A phenylalanine lies on one of the strands of the single-stranded DNA-binding protein from Acidaminococcus intestini, the target for this 80-residue minibinder. All structures here are computed models, so every effect on binding is a prediction and none is a measurement.

Target sequence: MNNVNLMGRLTRDPEARTTQSGQSVASFTLAVDRSTKGPKGEKETDFINCVAFGKTAEVVCTYVSKGQRLIVQGRIQTGSYTDKNGNKRYTTNISVSTVEFVEKKERHDQSPMDSFGDGRAKSSWEAQPMQFDEEVPF

Starting binder: GNPPRAEDLMDLVLRRVIREWRDAIDRVRRRGSARNRDRAERIMVQLFVLVVAYPPSSREVMRQVDRALDDFFRAMYGNQ

In silico complex, binder last:
């Protein structure tokens, strides 16, 4: 059985894509605190890539943004691809089945997660719903 | 001249992943077993992580992603 439950904060706004037929996919990263601390007593954090589909994706994108806590239940999915240099790259992601909201708001968190998630792809995806209607823009 | 840009090489990688995904979707349509559904979902998850990290500049690649996503949802959840 493959089942995982995580609670963490989104490192950035979810990246989403909605099809012409209205189906959604969302990608986000959770920052999950470890139970142990670093050498100087600071928090250590794991960054877990998550993908949600359909209504779950819509819910995440509607109600959750950068820094907010989320509980996810899902399953671990592994994969690989051959990169541009011919090297095999391995990936580990969470396929999200359900989400649960946490009512607490984030406080000042000194985690390394204060880094900007590079939001380049985020803007392209979320700000422009895909209008696929056979028209080729170029 | 200049060598091929990294973006162009990544588009080739993405096209390969998309092709694998479409094959997995076709397998779900023929035999909607749990195994086939799992494979199709796994490839989709990987593709979206890649597309977020390396947004394709090619409109054709983005069109293929959108088309495949519609096909995926039909195959996994049945109808329109």
């Amino acid at each position: 059985m493959n089942n995982v439950n995580l609670m963490g904060r989104l490192t950035r706004d979810p990246e989403a894509r909605t099809t012409q037929s209205g189906q959604s996919v969302a990608s986000f990263t959770l920052a999950v605190d470890r139970s142990t601390k670093g050498p100087k007593g600071e928090k250590e954090t794991d960054f877990i890539n998550c993908v949600a589909f359909g209504k779950t994706a819509e819910v995440v994108c509607t109600y959750v943004s950068k820094g907010q806590r989320l509980i996810v239940q899902g399953r671990i999915q592994t994969g690989s691809y051959t990169d541009k240099n011919g090297n095999k790259r391995y990936t580990t992601n969470i396929s999200v089945s359900t989400v649960e909201f946490v009512e607490k708001k984030e406080r000042h968190d000194q985690s390394p997660m204060d880094s900007f998630g590079d939001g380049r792809a985020k803007s392209s995806w979320e700000a422009q719903p895909m209008q696929f209607d056979e028209e080729v823009p170029f | 001249g200049n060598p091929p840009r990294a973006e162009d090489l990544m588009d080739l990688v993405l096209r390969r992943v998309i092709r694998e995904w479409r094959d997995a979707i076709d397998r779900v349509r023929r035999r909607g077993s749990a195994r086939n559904r799992d494979r199709a979902e796994r490839i989709m998850v990987q593709l979206f992580v890649l597309v977020v990290a390396y947004p394709p500049s090619s409109r054709e690649v983005m069109r293929q992603v959108d088309r495949a996503l519609d096909d995926f949802f039909r195959a996994m959840y049945g109808n329109q």

That residue, Phe53, belongs to a site made mostly of strands. The binder's second helix crosses it and reaches target Tyr81, while the third lies by target Arg17, Thr19 and Val25. Each variant is built on the working design, the best so far, and compared with it.

## Variant 1: positions 44 and 73

With Met44Glu in helix 2 and Phe73Pro in helix 3, predicted binding is far weaker, and no reliable pose emerges. Both original side chains rest on target Phe53, and Phe73 also meets target Gln23, Val25 and Gly54. A charge against an aromatic ring or a proline within a helix could each be responsible. The starting binder remains the working design.

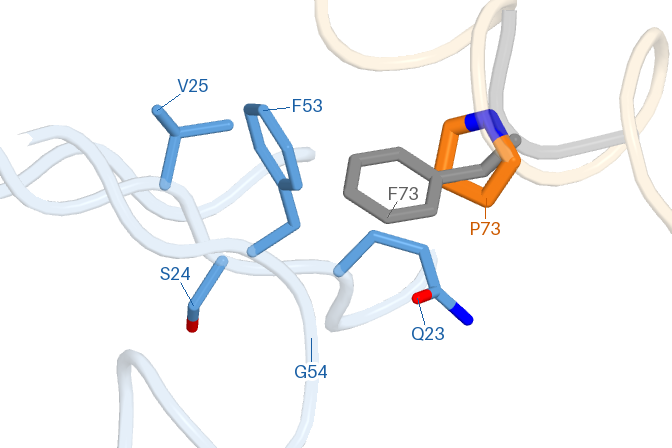
Phe73Pro, laid onto the earlier pose, near target Gln23, Val25 and Phe53, with the old side chain gray, the new one orange and target residues blue. Only one of the repeated predictions is pictured each time, with dashes for its possible hydrogen bonds; a bond that most other predictions lack is treated as absent in the text.

## Variant 2: position 65

Val65Phe, in helix 3, ranks better. The valine makes no consistent target contact, whereas the phenylalanine reaches target Arg17. Arginine offers a long aliphatic stem and a flat charged end, both good partners for a ring, which may explain the gain. The change joins the working design.

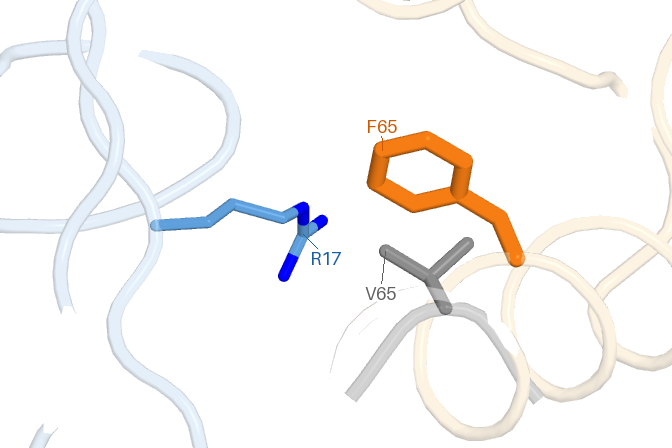
Val65Phe beside target Arg17.

## Variant 3: positions 16 and 69

Arg16Lys in helix 1, paired with Leu69Lys in helix 3, is strongly disfavored by the calculation, which finds no dependable pose. Arg16 only grazes target Thr82, but Leu69 sits against target Thr19 and Val25. Putting a charge into that nonpolar contact is the likelier problem, though the pair cannot establish this. Both are dropped.

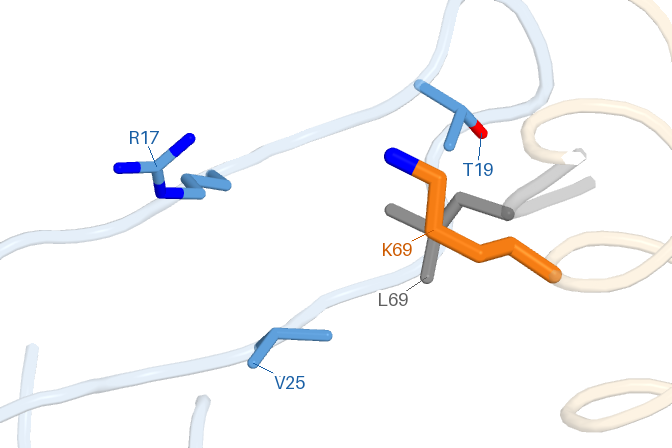
Leu69Lys with target Arg17, Thr19 and Val25.

## Variant 4: positions 12 and 70

Combining Leu12Asp in helix 1 with Asp70Glu in helix 3 gives stronger predicted binding. Neither residue at position 12 holds a target contact. Asp70 touches target Thr19 and hydrogen-bonds to Ser21; the longer glutamate bonds to both, and also to the backbone of target Gln20 and Ser21. Binder Arg16 gains a hydrogen bond to the target's Thr82 backbone. Glutamate's reach is a plausible explanation, although it is not tested alone. Both changes carry forward.

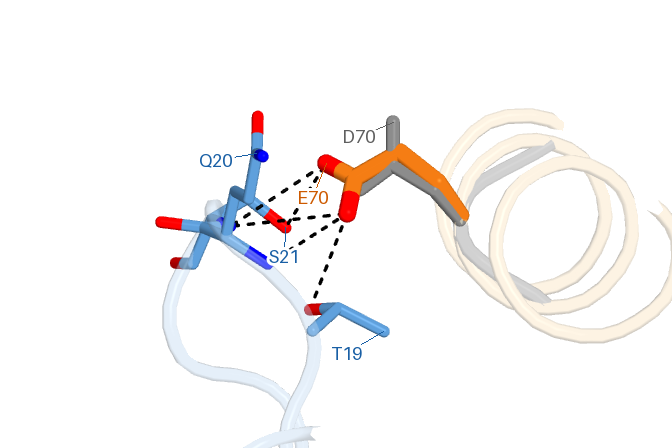
Asp70Glu with target Thr19, Gln20 and Ser21.

## Variant 5: position 65

Phe65Leu ranks worse. Leucine still touches target Arg17, but binder Phe48 loses contact with target Ala16, Ala26 and Ser27, even as new contacts appear elsewhere. The ring may both cover the arginine better and help seat Phe48. Phe65 stays.

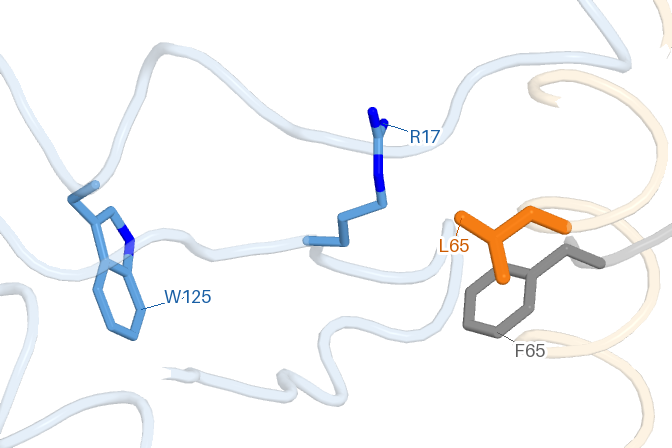
Phe65Leu with target Arg17 and Trp125.

## Variant 6: positions 46, 48 and 73

For Gln46Asn and Phe48Ile in helix 2, together with Phe73Leu, predicted binding is much weaker. Asn46 preserves the glutamine's hydrogen bonds to target Thr91 and the Ser80 backbone. Ile48 keeps target Val25 but trades Ala16, Arg17, Ala26 and Ser27 for Val51 and Phe53. Leu73 retains only target Gln23, giving up Thr19, Ser24 and Phe53. The loss of both broad rings probably matters most, and the variant is set aside.

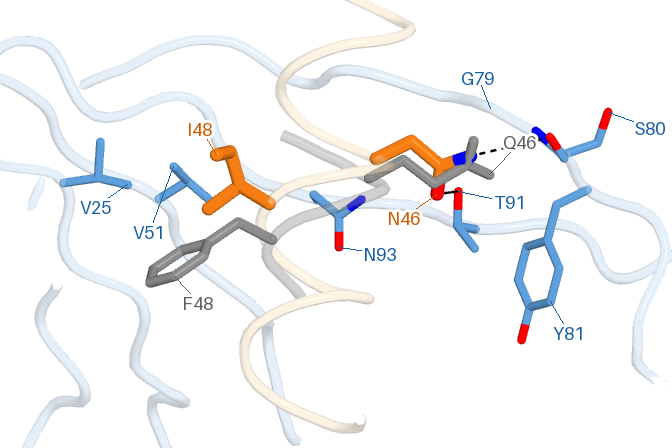
Phe48Ile and Gln46Asn with target Val25, Val51, Ser80, Tyr81 and Thr91.

## Variant 7: position 69

Leu69Asn is heavily disfavored by the calculation and leaves the pose uncertain. Leucine fits against target Arg17, Thr19 and Val25, and asparagine is similar in size but polar. This single change suggests that the spot needs a hydrophobic side chain, which also fits the lysine result. Leu69 is retained.

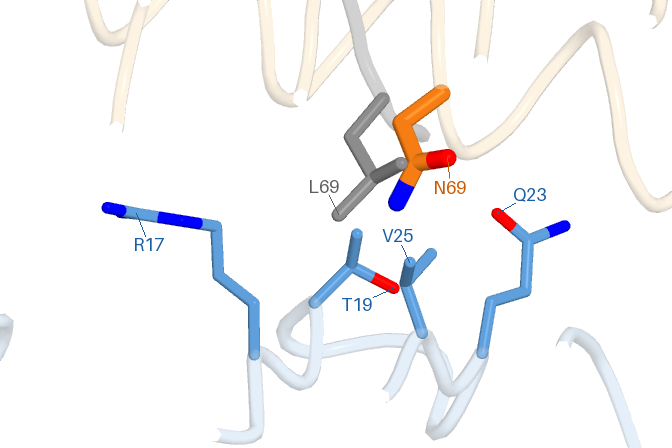
Leu69Asn with target Arg17, Thr19, Gln23 and Val25.

## Variant 8: position 48

Phe48Lys ranks far worse, with no trustworthy placement of the binder. The phenylalanine spreads across target Ala16, Arg17, Val25, Ala26 and Ser27. Lysine presumably cannot replace that flat nonpolar cover, and it would bring a positive charge near the target's arginine. The working design keeps Phe48.

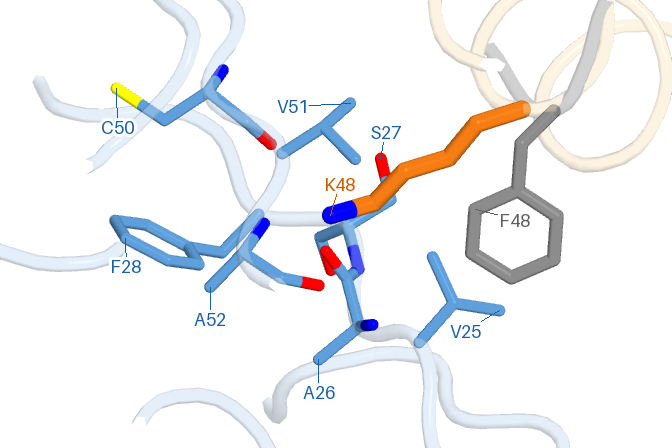
Phe48Lys, laid onto the earlier pose, near target Val25, Ala26, Ser27 and Val51.

## Variant 9: positions 10, 46 and 59

Met10Asn in the opening loop, Gln46Leu in helix 2 and Arg59Pro in helix 3 are together favored by the calculation. Leu46 gives up the glutamine's hydrogen bonds and lies against target Tyr81 and Thr91, whose ring and methyl group suit a nonpolar partner. Asn10 meets target Lys84, which methionine only brushes, and position 59 has no regular target contact before or after.

The binder's opening loop also gains contacts: Pro4 touches target Thr91, and the Glu7 backbone hydrogen-bonds to target Lys84, although Asp8 nears the like charge of target Asp83. No one change can take the credit, and all three enter the working design.

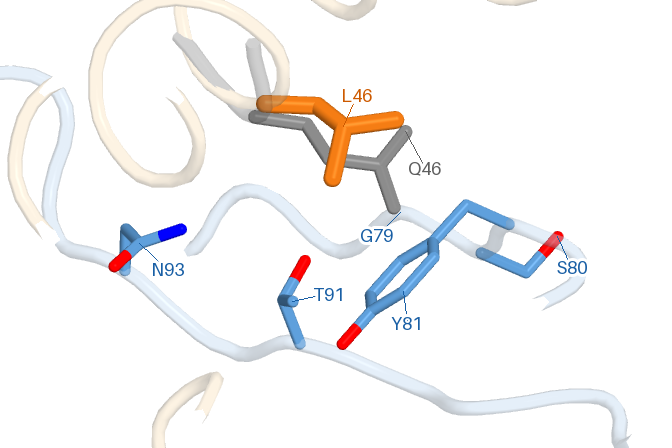
Gln46Leu with target Ser80, Tyr81, Thr91 and Asn93.

## Variant 10: position 54

Tyr54Met, in the loop after helix 2, leaves predicted binding about the same. Neither side chain engages the target consistently, which probably accounts for the tolerance. The change is not adopted.

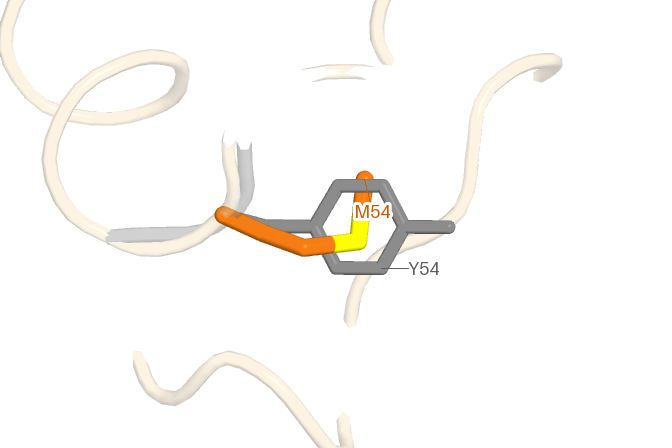
Tyr54Met, with no target residue close enough to be drawn.

## Variant 11: positions 54, 57 and 73

The set Tyr54Met, Ser57Ala and Phe73Met ranks much worse. Loop positions 54 and 57 have no lasting target contact in either form. Phe73 covers target Thr19, Gln23, Ser24 and Phe53, while methionine just skims Gln23 and Phe53. Since Tyr54Met alone is neutral, the missing ring is the leading suspect, though Ser57Ala may contribute. None is kept.

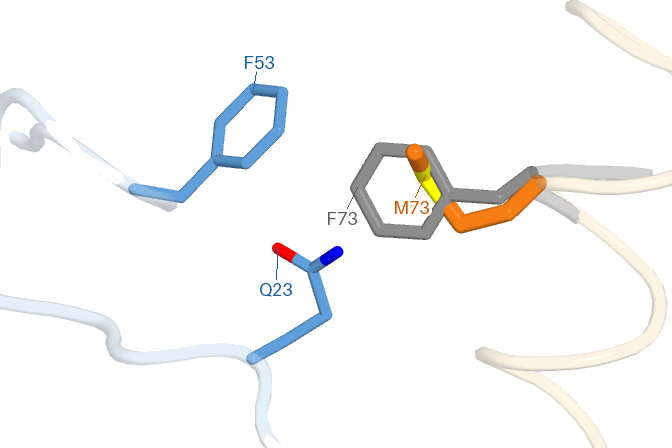
Phe73Met near target Gln23 and Phe53, with the old binder laid onto the new pose.

## Variant 12: positions 3, 16 and 73

When Pro3Asn in the opening loop accompanies Arg16Tyr and Phe73Leu, predicted binding is far weaker. Asn3 adds only a glancing contact with target Asn49, and Tyr16 loses the hydrogen bond to the target's Thr82 backbone. Leu73 again reaches only target Gln23. Binder Phe48 also leaves target Ala16 and Arg17, and binder Glu70 loses its bond to target Thr19. Several losses may add up here, and the variant is discarded.

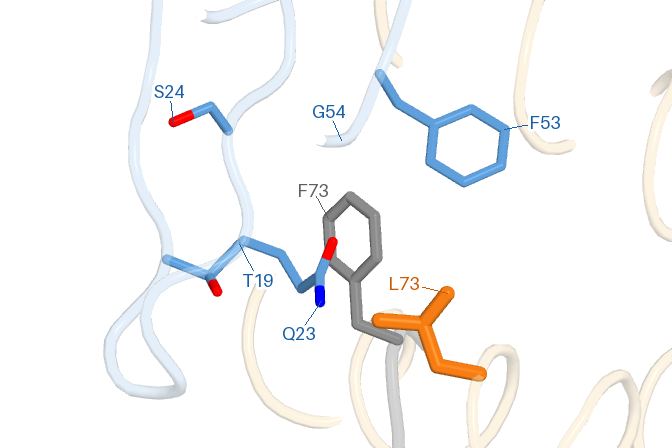
Phe73Leu with target Thr19, Gln23, Ser24, Phe53 and Gly54.

## Variant 13: positions 46, 55 and 73

The calculation strongly disfavors Leu46Phe combined with the loop change Pro55Val and with Phe73Gln. Phe46 keeps target Tyr81 and Thr91 and adds Ser80, while Val55 comes into faint contact with target Arg17. Gln73 abandons the ring's contacts and merely grazes target Ser21. The binder shifts, pulling its Met44 off target Val25 and its Val45 off target Val51 and Asn93. Either the polar residue at 73 or the bulk at 46 could drive this. The working design stands.

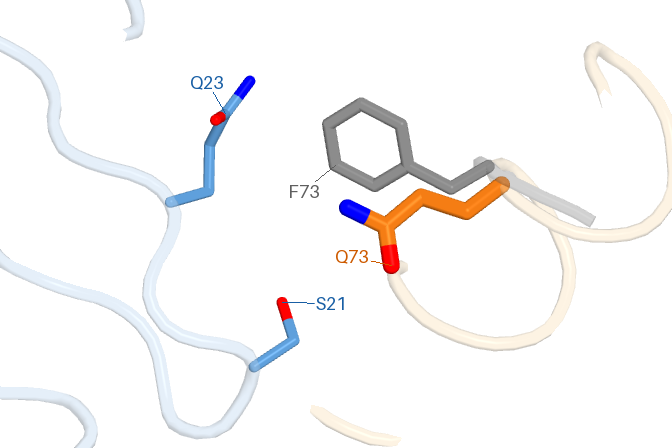
Phe73Gln near target Ser21 and Gln23, with the old binder laid onto the new pose.

## Variant 14: position 16

Arg16Lys on its own ranks about level. The hydrogen bond to the target's Thr82 backbone fades to a light touch, so it appears to contribute little. This also points toward Leu69Lys as the trouble in variant 3, though that used an earlier design. Arg16 stays.

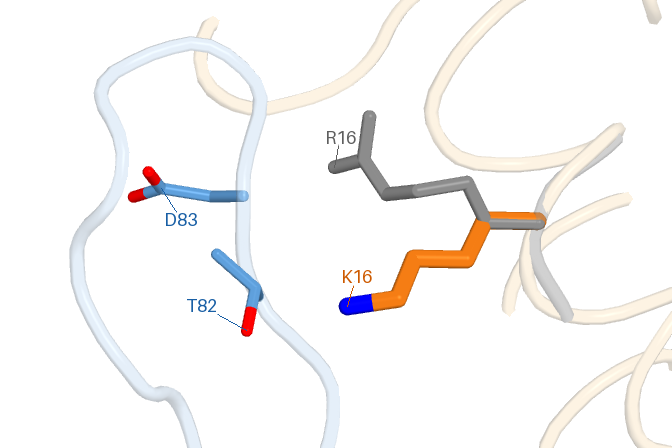
Arg16Lys with target Thr82 and Asp83.

## Variant 15: positions 9 and 50

Leu9Met in the opening loop plus Leu50Asn in helix 2 makes predicted binding much weaker. Both leucines lean on target Tyr81; methionine preserves that contact, but asparagine does not. Farther away, binder Phe65 loses target Arg17. Removing nonpolar cover at position 50 is the more likely cause, and neither change carries forward.

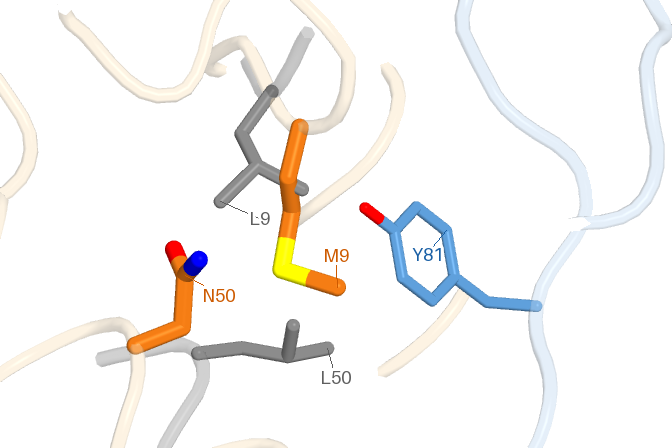
Leu9Met and Leu50Asn beside target Tyr81.

## Variant 16: positions 10, 17 and 70

Asn10Ser, Val17Ile in helix 1 and Glu70Asp together rank worse. Ser10 loosens the contact with target Lys84, while Ile17 meets target Tyr81 more fully than valine does. Asp70 still hydrogen-bonds to target Thr19 but loses the bonds to Ser21 and the loop backbone. This agrees with the apparent benefit of glutamate in variant 4, again without isolating it. All three are dropped.

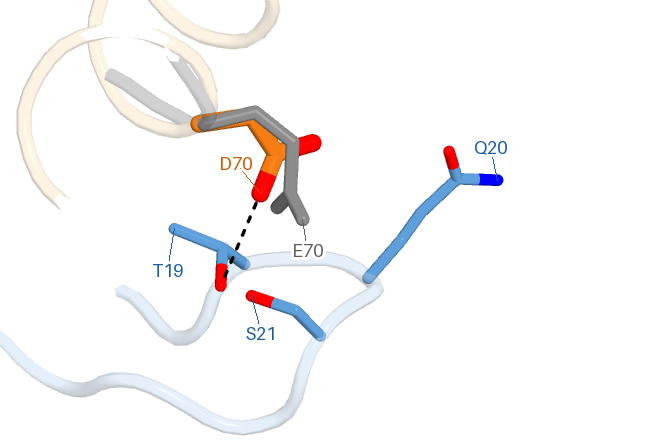
Glu70Asp with target Thr19, Gln20 and Ser21.

## Variant 17: position 9

Leu9Gln is disfavored by the calculation. The side chain moves from target Tyr81 to Lys84, while binder Pro4 loses target Thr91 and the Glu7 backbone loses its bond to target Lys84. New contacts with the target's terminal Phe138 evidently do not compensate. A nonpolar residue on the tyrosine may help hold the opening loop in place, and Leu9 remains.

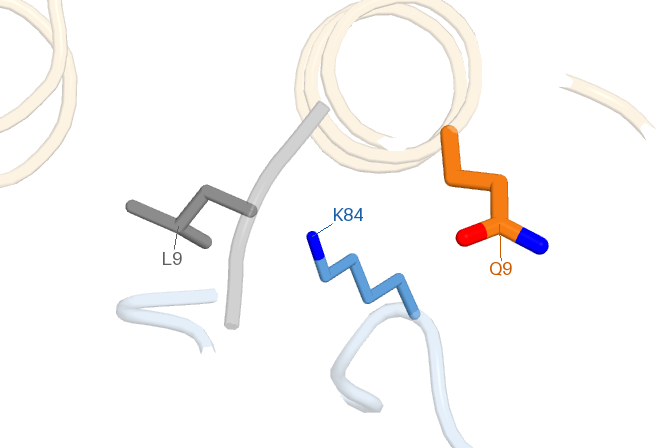
Leu9Gln near target Lys84, with the old binder laid onto the new pose.

## Variant 18: positions 9, 48 and 73

With Leu9Gln, Phe48Trp and Phe73Tyr, predicted binding is weaker. Gln9 repeats its move from target Tyr81 to Lys84. Trp48 keeps most of the phenylalanine's contacts and hydrogen-bonds to target Ser27. Tyr73 leaves target Thr19 and Phe53 but bonds to the backbone of Ser24 and Gly54. Because Leu9Gln alone already ranks worse, the new rings may be tolerated, but there is no clear sign that they help. The variant is not adopted.

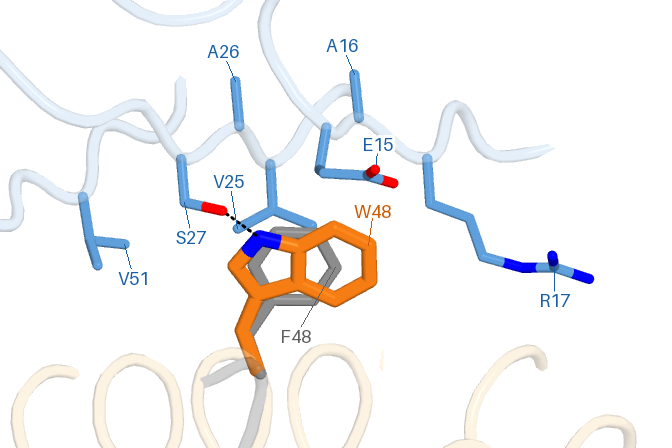
Phe48Trp with target Glu15, Ala16, Arg17, Val25 and Ser27.

## What the target wants

The best design overall is variant 9, carrying Met10Asn, Leu12Asp, Gln46Leu, Arg59Pro, Val65Phe and Asp70Glu. It ranks far better than the start, and its interface is modeled with confidence.

Final binder: GNPPRAEDLNDDVLRRVIREWRDAIDRVRRRGSARNRDRAERIMVLLFVLVVAYPPSSPEVMRQFDRALEDFFRAMYGNQ

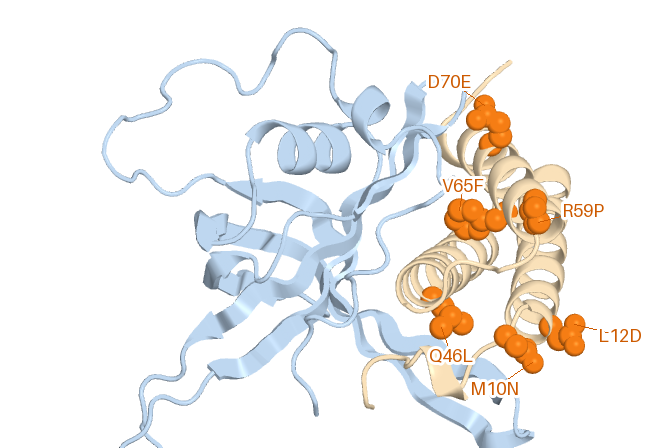
The final complex, with the target pale blue, the binder pale orange and side chains that differ from the start as orange spheres.

The predictions favor broad nonpolar cover over the target's strands. Single changes give the clearest support: binder Phe48 across target Val25 and its neighbors, Leu69 against target Thr19 and Val25, and phenylalanine over valine or leucine at position 65, beside target Arg17. An aromatic ring at binder position 73, near target Gln23 and Phe53, also looks important, although it is only ever changed alongside other residues. Binder Met44 and Val45 complete the cover on Phe53.

Around target Tyr81, the models favor nonpolar side chains at binder position 9 and, less certainly, at 46 and 50. Polar residues fit at the margins: binder Glu70 reaches the target loop at Gln20 and Ser21, while binder Glu41 and Asp66 form salt bridges with target Arg75 and Arg17, respectively. Binder positions 16 and 54 accept lysine and methionine, respectively, with little effect.

The calculations argue against lysine at binder position 48, lysine or asparagine at 69 and glutamine at 9, and probably against any nonaromatic residue at 73 or a shorter acid at 70.